# Side-chain swaps in a nanobody against a plant prolyl isomerase

The target is a peptidyl-prolyl cis-trans isomerase from Mesangiospermae.

Target sequence: MTSSSSRSSSGGEKVTASHILIKHQGSRRKASWKDPEGHVISNTTKDAAVSQLKSLREDIVSGKAKFEDVAATHSDCSSAKRGGDLGPFGKGQMQKPFEEATYALKVGEISDIVETDSGVHIIKRTA

Starting nanobody (the binder), numbered sequentially along the chain: EVQLVESGGGVVQPGGSLRLSCVASRIDVDESIMAWYRQTPGNQRDWLATIGIAGGTTYADSVKGRFTVSRDNAKNTVYLQMNSLRPEDTALYYCRDHFGGYWGQGTLVTVSS

Predicted starting complex, target first:
Amino acid sequence: MTSSSSRSSSGGEKVTASHILIKHQGSRRKASWKDPEGHVISNTTKDAAVSQLKSLREDIVSGKAKFEDVAATHSDCSSAKRGGDLGPFGKGQMQKPFEEATYALKVGEISDIVETDSGVHIIKRTA
Amino acid sequence: EVQLVESGGGVVQPGGSLRLSCVASRIDVDESIMAWYRQTPGNQRDWLATIGIAGGTTYADSVKGRFTVSRDNAKNTVYLQMNSLRPEDTALYYCRDHFGGYWGQGTLVTVSS
């Protein structure tokens, strides 16, 4: 909820989503709140990050774990503090693959693995 | 823990300029949506400017053309360049990490003759 009704050209519907980000050797920034020196991230291949995230996704979809708990523990994004909640956002604010994947989801739906320069994600659209 | 520390506030005359800084620790400013807000006593915090992950910027109408948000990823810092300041810009200015929901402590800007 940025209260600006004067949003520029993006004017379209906003979405609300949560995500889990796993960083890897190819990530633009190889550090995060939980790995400030980047030792783990720098030693994680992209394939290993994808495999980890697929396993986490399976745990969530099967009901073994809650999305929010997995995000708080495993996500390299600062939204981990909020269970992965990104709050509302509009077009033009995220990297394009992330934006496109999110807008394609129905409310309640969890994406497949989405790759961006930040790392690999799964996204849950919440509104 | 994530910290956002604003600085650069002060007293300036109308028409003057200030540059605010927000230094982040334990998050990267280019991996969140970063924003500037301001607050006057008794009021809600007002959104001013946003810089997205890809570097795109948006502004509230009240500051468009006068304020510029930018960042320096190497210093992990977000800036707010404020030009043509008016007495109405007097406020406590906050940096926010939109993804984490973190706020800084604020830096006071006073515009007075």
């Amino acid at each position: 909820m940025t209260s600006s009704s004067s949003r520029s050209s993006s004017g379209g519907e906003k979405v609300t989503a949560s995500h889990i980000l796993i960083k890897h050797q190819g990530s633009r920034r190889k550090a995060s709140w939980k790995d400030p020196e980047g030792h783990v991230i720098s030693n994680t291949t992209k394939d290993a990050a994808v495999s980890q995230l697929k396993s986490l996704r399976e745990d969530i979809v099967s009901g073994k774990a809650k999305f929010e708990d997995v995000a708080a523990t495993h996500s390299d994004c600062s939204s981990a503090k909020r269970g992965g909640d990104l709050g509302p956002f509009g077009k033009g604010q995220m990297q394009k693959p992330f934006e496109e994947a999110t807008y394609a989801l129905k409310v309640g739906e969890i994406s497949d693995i989405v790759e961006t320069d930040s790392g690999v994600h799964i996204i849950k659209r919440t509104a | 823990e994530v910290q956002l520390v604003e600085s650069g506030g002060g007293v300036v005359q109308p028409g003057g300029s200030l540059r605010l800084s927000c230094v982040a620790s334990r998050i990267d400013v280019d991996e969140s949506i970063m924003a500037w807000y301001r607050q006057t006593p008794g009021n809600q915090r007002d959104w001013l400017a946003t810089i997205g992950i890809a570097g795109g910027t948006t502004y509230a109408d009240s500051v468009k053309g006068r304020f510029t948000v930018s960042r320096d990823n190497a210093k992990n810092t977000v800036y707010l360049q404020m030009n043509s300041l008016r007495p109405e810009d007097t406020a406590l200015y906050y940096c926010r990490d939109h993804f984490g929901g973190y706020w800084g402590q604020g830096t006071l800007v006073t515009v007075s003759s």

All structures and effects on binding are computed from a model's assessment of the interface, and none is measured.

## 1. D97→A

With D97→A in the binder's CDR3, predicted affinity is much lower. D97 hydrogen-bonds to S78 in a target helix, which alanine's methyl group cannot do. The candidate has no reliable pose, so a role for the carboxylate in positioning CDR3 is only an inference.

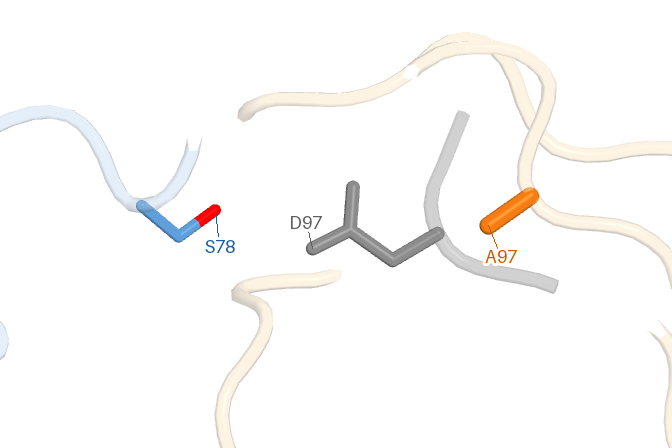
D97→A beside target S78, with the old side chain in gray, the new one in orange and target residues in blue. Throughout, dashed lines are the polar contacts of just the one model drawn; the text counts only contacts that most of the models share.

## 2. E31→D

The CDR1 swap E31→D leaves computed binding essentially unchanged. Glutamate forms a salt bridge with target K23 and rests against R29. The shorter aspartate keeps the bridge and trades the R29 contact for a salt bridge to target R28 and a hydrogen bond to S118. Either acid appears to suit this basic patch, and E31 stays.

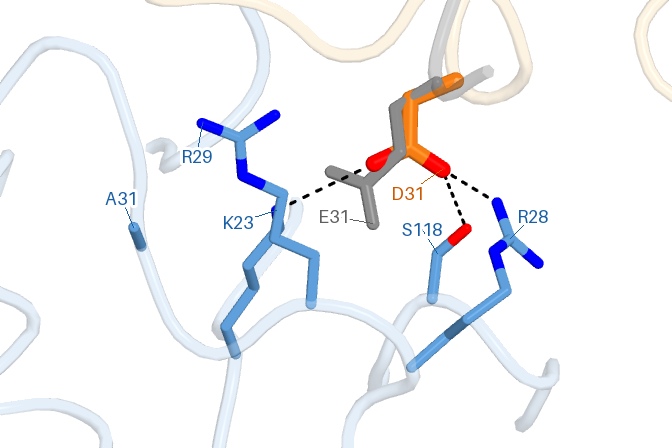
E31→D among target K23, R28, R29 and S118.

## 3. D97→E and Y102→G

Together, the CDR3 swaps D97→E and Y102→G are strongly disfavored by the calculation. The first lengthens the acid that bonds to target S78, and the second removes the ring lying against target K81. No dependable pose emerges, and either change could be responsible.

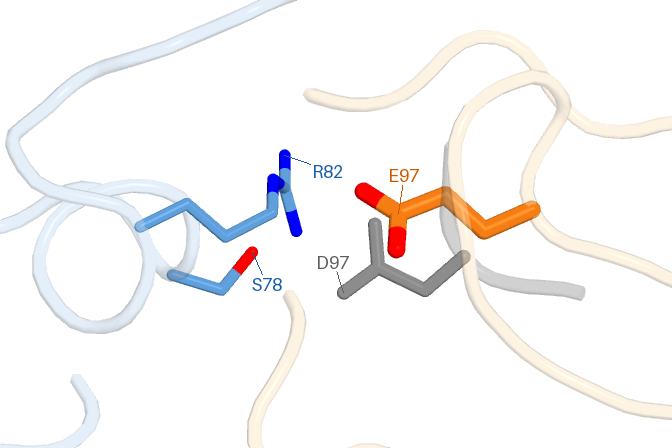
D97→E near target S78 and R82.

## 4. I53→S

Predicted affinity is about the same after I53→S in CDR2. Isoleucine leans on target Q95. In a shifted pose, serine hydrogen-bonds to target R28, pairs backbones with Q93 and touches M94, while binder A54 takes over the Q95 contact. Elsewhere, binder E31 gains a bond to target S118 but loses its bridge to K23, and CDR3 loses hydrogen bonds to S78 and R82. The gains and losses seem to cancel, and I53 is retained.

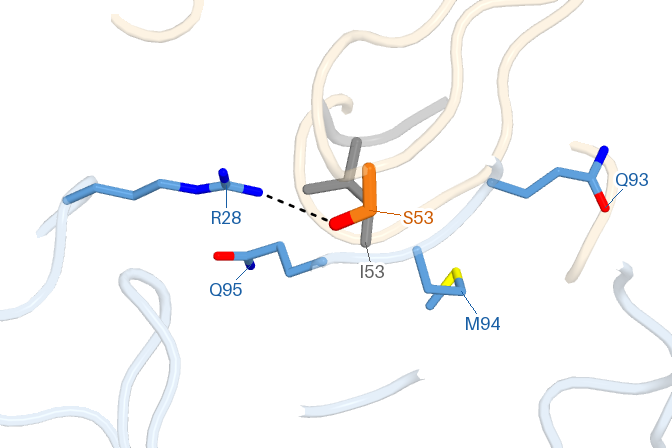
I53→S with target R28, Q93, M94 and Q95.

## 5. D28→F and F99→I

The combination of D28→F in CDR1 and F99→I in CDR3 is predicted to strengthen binding. Position 28 gives up salt bridges to target K23 and R29, and its new ring lies against R29 and A31. At 99, isoleucine keeps contact with target S79 and L86 and the backbone bond to R82, but no longer reaches C77 or M94. Binder D97 and G100 also lose their bonds to target S78.

Nonpolar packing at 28 may outweigh exposed salt bridges, which compete with water, although this candidate cannot separate the swaps. It becomes the parent sequence.

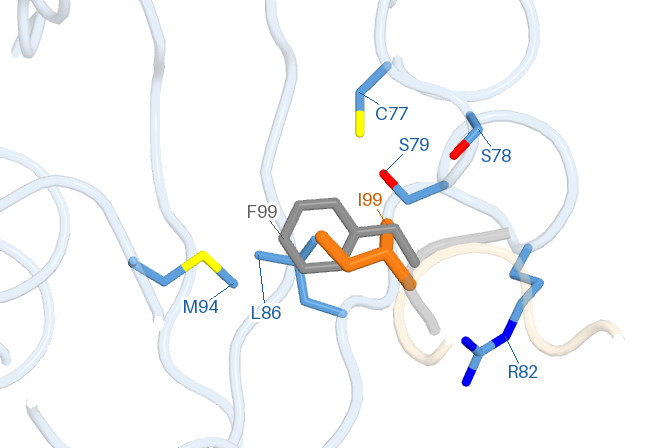
F99→I among target C77, S79, R82, L86 and M94.

## 6. G100→Y

Computed binding goes down sharply with G100→Y in CDR3. The glycine only grazes S78 and R82 on the target helix, and the tyrosine candidate cannot be placed with confidence. A large ring may crowd the helix, or the loop may need a backbone conformation that glycine adopts more easily.

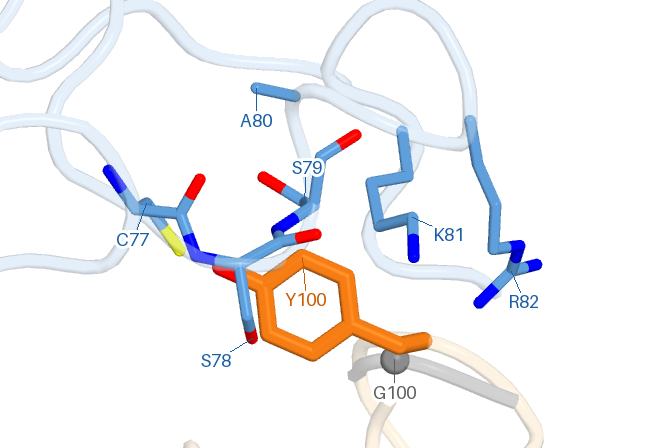
G100→Y, laid onto the parent sequence's pose, beside target residues C77 to R82.

## 7. G56→R

In CDR2, G56→R is favored by the calculation. Glycine makes only marginal contact with target G92, whereas arginine settles against this loop residue. The long side chain plausibly adds contact surface, and no salt bridge appears. Because the pose also shifts, the benefit may not be purely local. R56 joins the parent sequence.

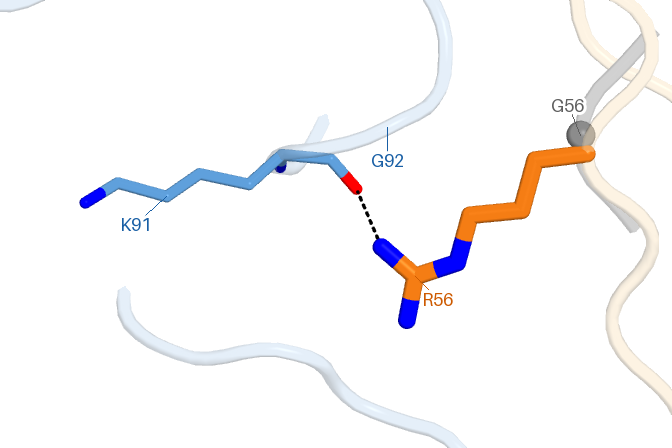
G56→R beside target K91 and G92.

## 8. G52→S

The CDR2 swap G52→S is predicted to weaken binding. Where glycine just brushes target Q93, serine presses against it and hydrogen-bonds to the backbone of G92. Binder H98, however, loses its bond to the backbone of target P88. The local gain may come at the expense of fit elsewhere, and G52 is kept.

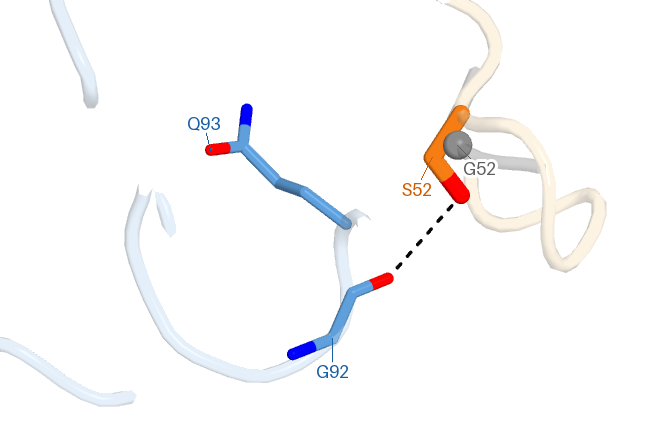
G52→S beside target G92 and Q93.

## 9. G52→D

Predicted affinity is lower with G52→D in CDR2. Aspartate contacts target Q93 without forming a salt bridge, and neighboring binder I53 loses its backbone pairing with Q93 and its contact with Q95. Binder D30 also loses a backbone bond to target R28, although D97 regains S78. An unpaired charge here may unsettle CDR2 against the target loop.

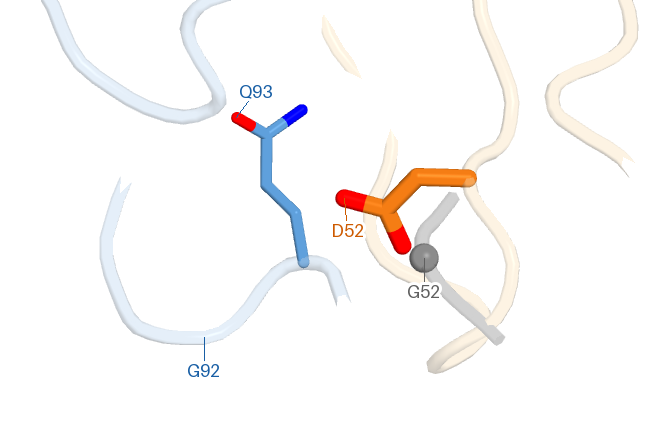
G52→D beside target G92 and Q93.

## 10. D30→W and G52→N

Pairing D30→W in CDR1 with G52→N in CDR2 is predicted to weaken binding greatly. In the parent sequence, D30 forms salt bridges with target R28 and R29, which tryptophan cannot replace. Asparagine adds bulk beside target Q93. With no trustworthy pose for the candidate, the share of each swap is unknown.

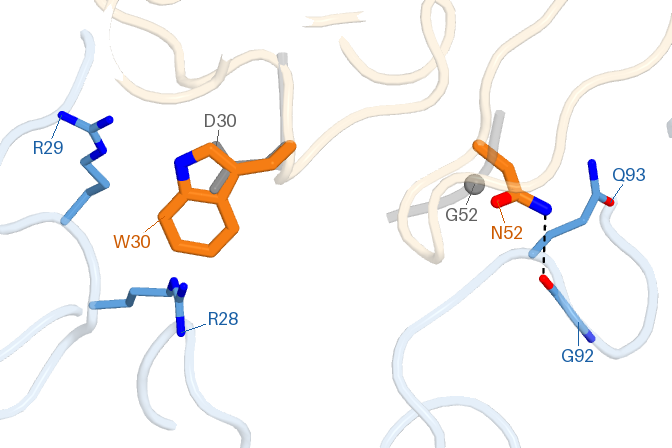
D30→W and G52→N with target R28, R29, G92 and Q93.

## 11. F28→I and T58→D

Computed binding goes down when F28→I in CDR1 accompanies T58→D in CDR2. Isoleucine still meets target R29 but misses A31, which the ring reaches. Position 58 stays peripheral, exchanging a faint contact with target S9 for one with S10. Reduced packing at 28 is a plausible cause, though the added charge may also matter.

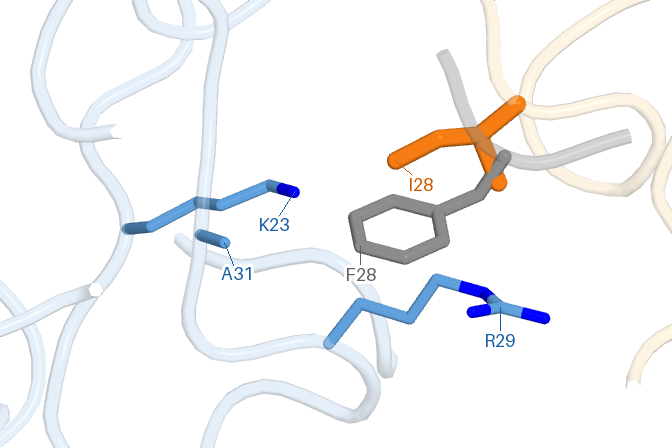
F28→I near target K23, R29 and A31.

## 12. F28→V

On its own, F28→V in CDR1 is disfavored by the calculation. Like isoleucine, valine retains target R29 and loses A31. This single swap suggests that hydrophobicity is not enough, and that position 28 needs the reach to cover both residues. F28 remains in the parent sequence.

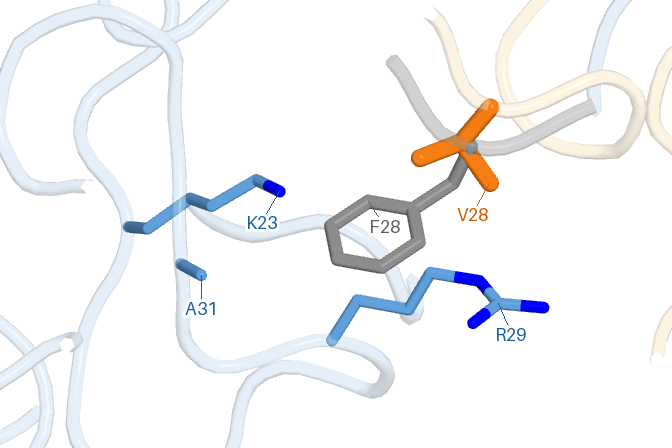
F28→V near target K23, R29 and A31.

## 13. E31→Y and R56→S

With E31→Y in CDR1 and R56→S in CDR2, predicted affinity is far lower. Tyrosine spreads across target L21, K23, R28, R29 and S118 and hydrogen-bonds to the backbones of R29 and S118, but the salt bridge to K23 is gone. Serine replaces arginine's packing against target G92 with a hydrogen bond to its backbone. The broader contacts apparently fail to compensate for the lost acid, the lost arginine, or both.

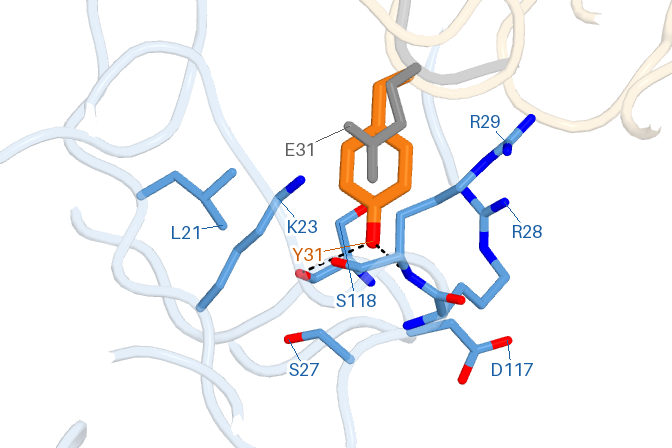
E31→Y among target L21, K23, R28, R29 and S118.

## 14. I27→Q

The calculation is indifferent to I27→Q in CDR1. Isoleucine only skims target S78, and glutamine finds no consistent partner. Binder framework residue N73 loses a backbone bond to target R29 at no evident cost. Position 27 seems to contribute little in this pose, and isoleucine stays.

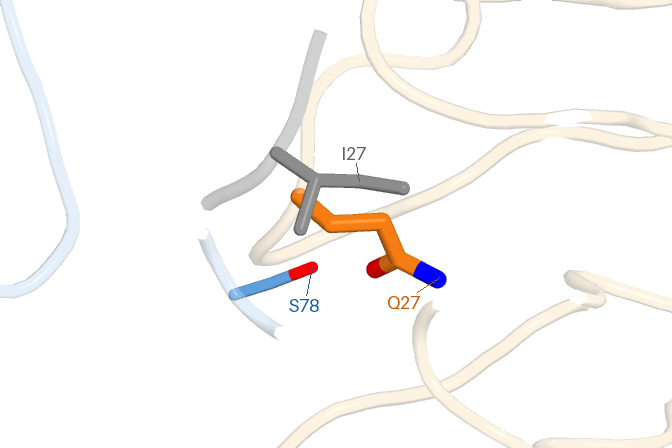
I27→Q near target S78.

## 15. H98→L

For H98→L in CDR3, computed binding goes down. Histidine hydrogen-bonds to the backbones of target L86 and P88, which a leucine side chain cannot do. The pose shifts, leaving position 98 with a backbone bond to target R82. A polar ring probably suits this stretch of target main chain better than a hydrocarbon.

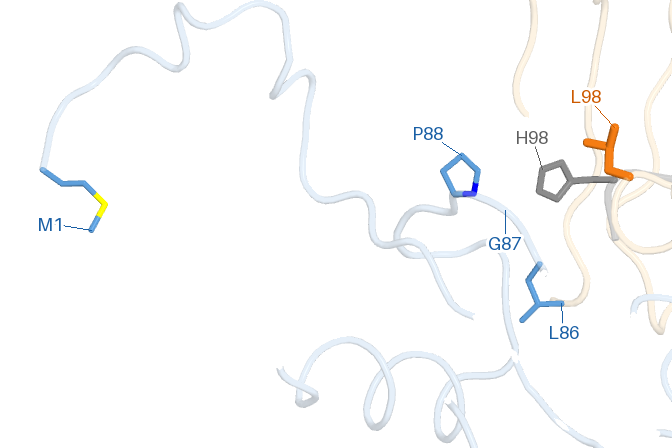
H98→L beside target L86, G87 and P88.

## 16. I99→F

The reversion I99→F in CDR3 is predicted to strengthen binding. The ring keeps target S79 and L86 and again reaches C77 and M94. Binder D97 and G100 recover their bonds to target S78, and binder R26 pairs backbones with target W33, although H98 loses its bond to P88.

Phenylalanine appears to fill this site more fully and seat the surrounding loop. The result also suggests that D28→F drove the gain in candidate 5, though the background now includes R56. F99 is carried forward.

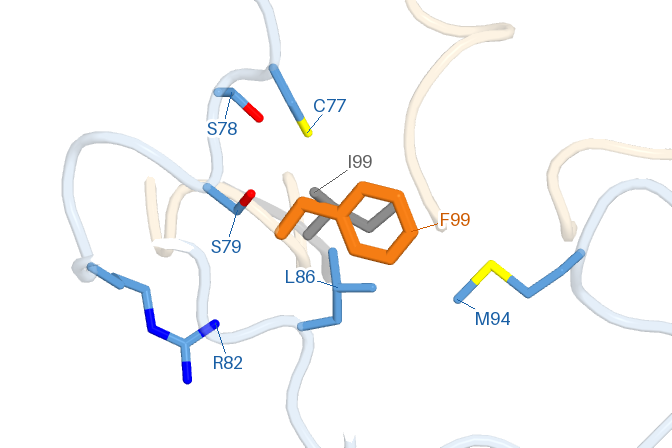
I99→F among target C77, S78, S79, L86 and M94.

## 17. D30→Y

Predicted affinity is markedly lower with D30→Y in CDR1. Aspartate's salt bridges to target R28 and R29 and its backbone bond to R28 give way to simple packing against R28. Binder E31 loses contact with target R29, while binder I33 gains M94. This isolated swap points to a need for a compact acid beside the arginines, consistent with candidate 10.

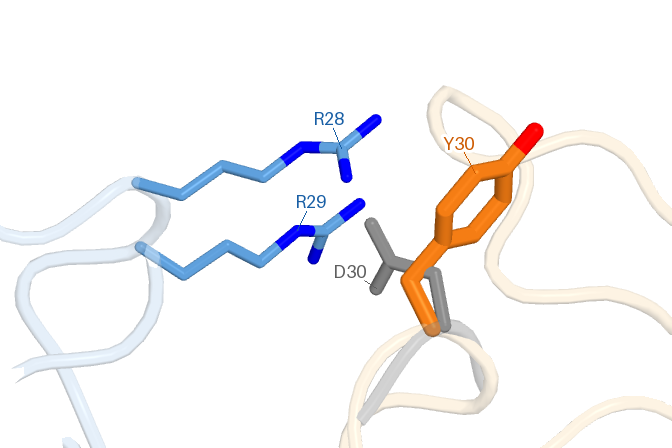
D30→Y beside target R28 and R29.

## 18. F28→M and G52→S

The calculation favors F28→M in CDR1 combined with G52→S in CDR2. Methionine, long and flexible, covers target R29 and A31 as phenylalanine does. Serine rests against target Q93 and bonds to its backbone, rather than to that of G92 as in candidate 8. Binder A54 gains backbone pairing with Q93, and binder I27 and D30 gain packing against target S78 and R29, respectively. Binder I33, R56 and F99 lose packing against target Q93, G92 and C77, in that order.

Since G52→S alone is disfavored in an earlier parent sequence, its effect may depend on M28 or the restored F99, or methionine may supply the gain. Both swaps are kept.

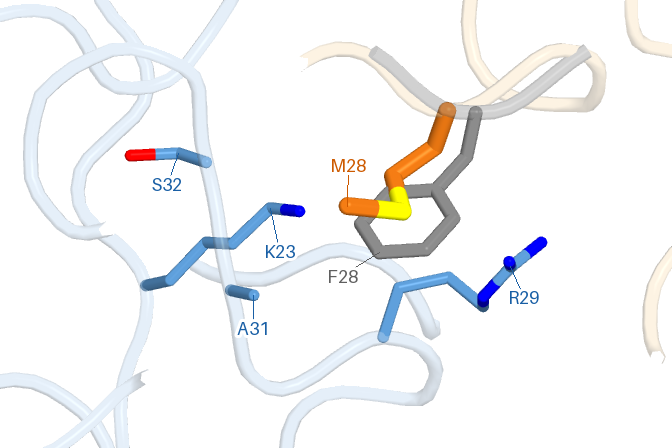
F28→M near target K23, R29, A31 and S32.

## Final design and target preferences

Candidate 18 is the best overall, with a confidently modelled interface and much higher predicted affinity than the starting nanobody. Its net swaps are D28→M, G52→S and G56→R.

Final sequence: EVQLVESGGGVVQPGGSLRLSCVASRIMVDESIMAWYRQTPGNQRDWLATISIAGRTTYADSVKGRFTVSRDNAKNTVYLQMNSLRPEDTALYYCRDHFGGYWGQGTLVTVSS

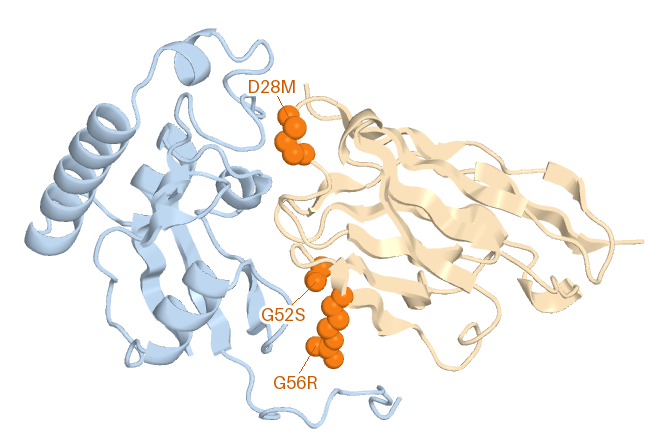
The final complex, with the target in pale blue, the binder in pale orange and side chains that differ from the start as orange spheres.

Against the target's basic patch of K23, R28 and R29, the predictions favor acids in CDR1: aspartate at binder position 30 and either acid at 31. Position 28 instead suits a nonpolar side chain long enough to span target R29 and A31, such as methionine or phenylalanine.

Around the target's S78 helix, L86 and M94, they favor a CDR3 with D97 for hydrogen bonding, polar H98, aromatic F99 and a glycine at 100. Along the target loop from K91 to Q95, they favor R56, which finally bonds to the backbone of K91, and a small uncharged residue at 52, with serine succeeding only alongside other changes.

The predictions argue against aromatic side chains at binder positions 30 and 100, short branched ones at 28, aspartate at 52, and nonpolar replacements for D97 or H98. On this target, extra contacts do not reliably raise computed affinity when they displace a salt bridge or disturb a neighboring loop.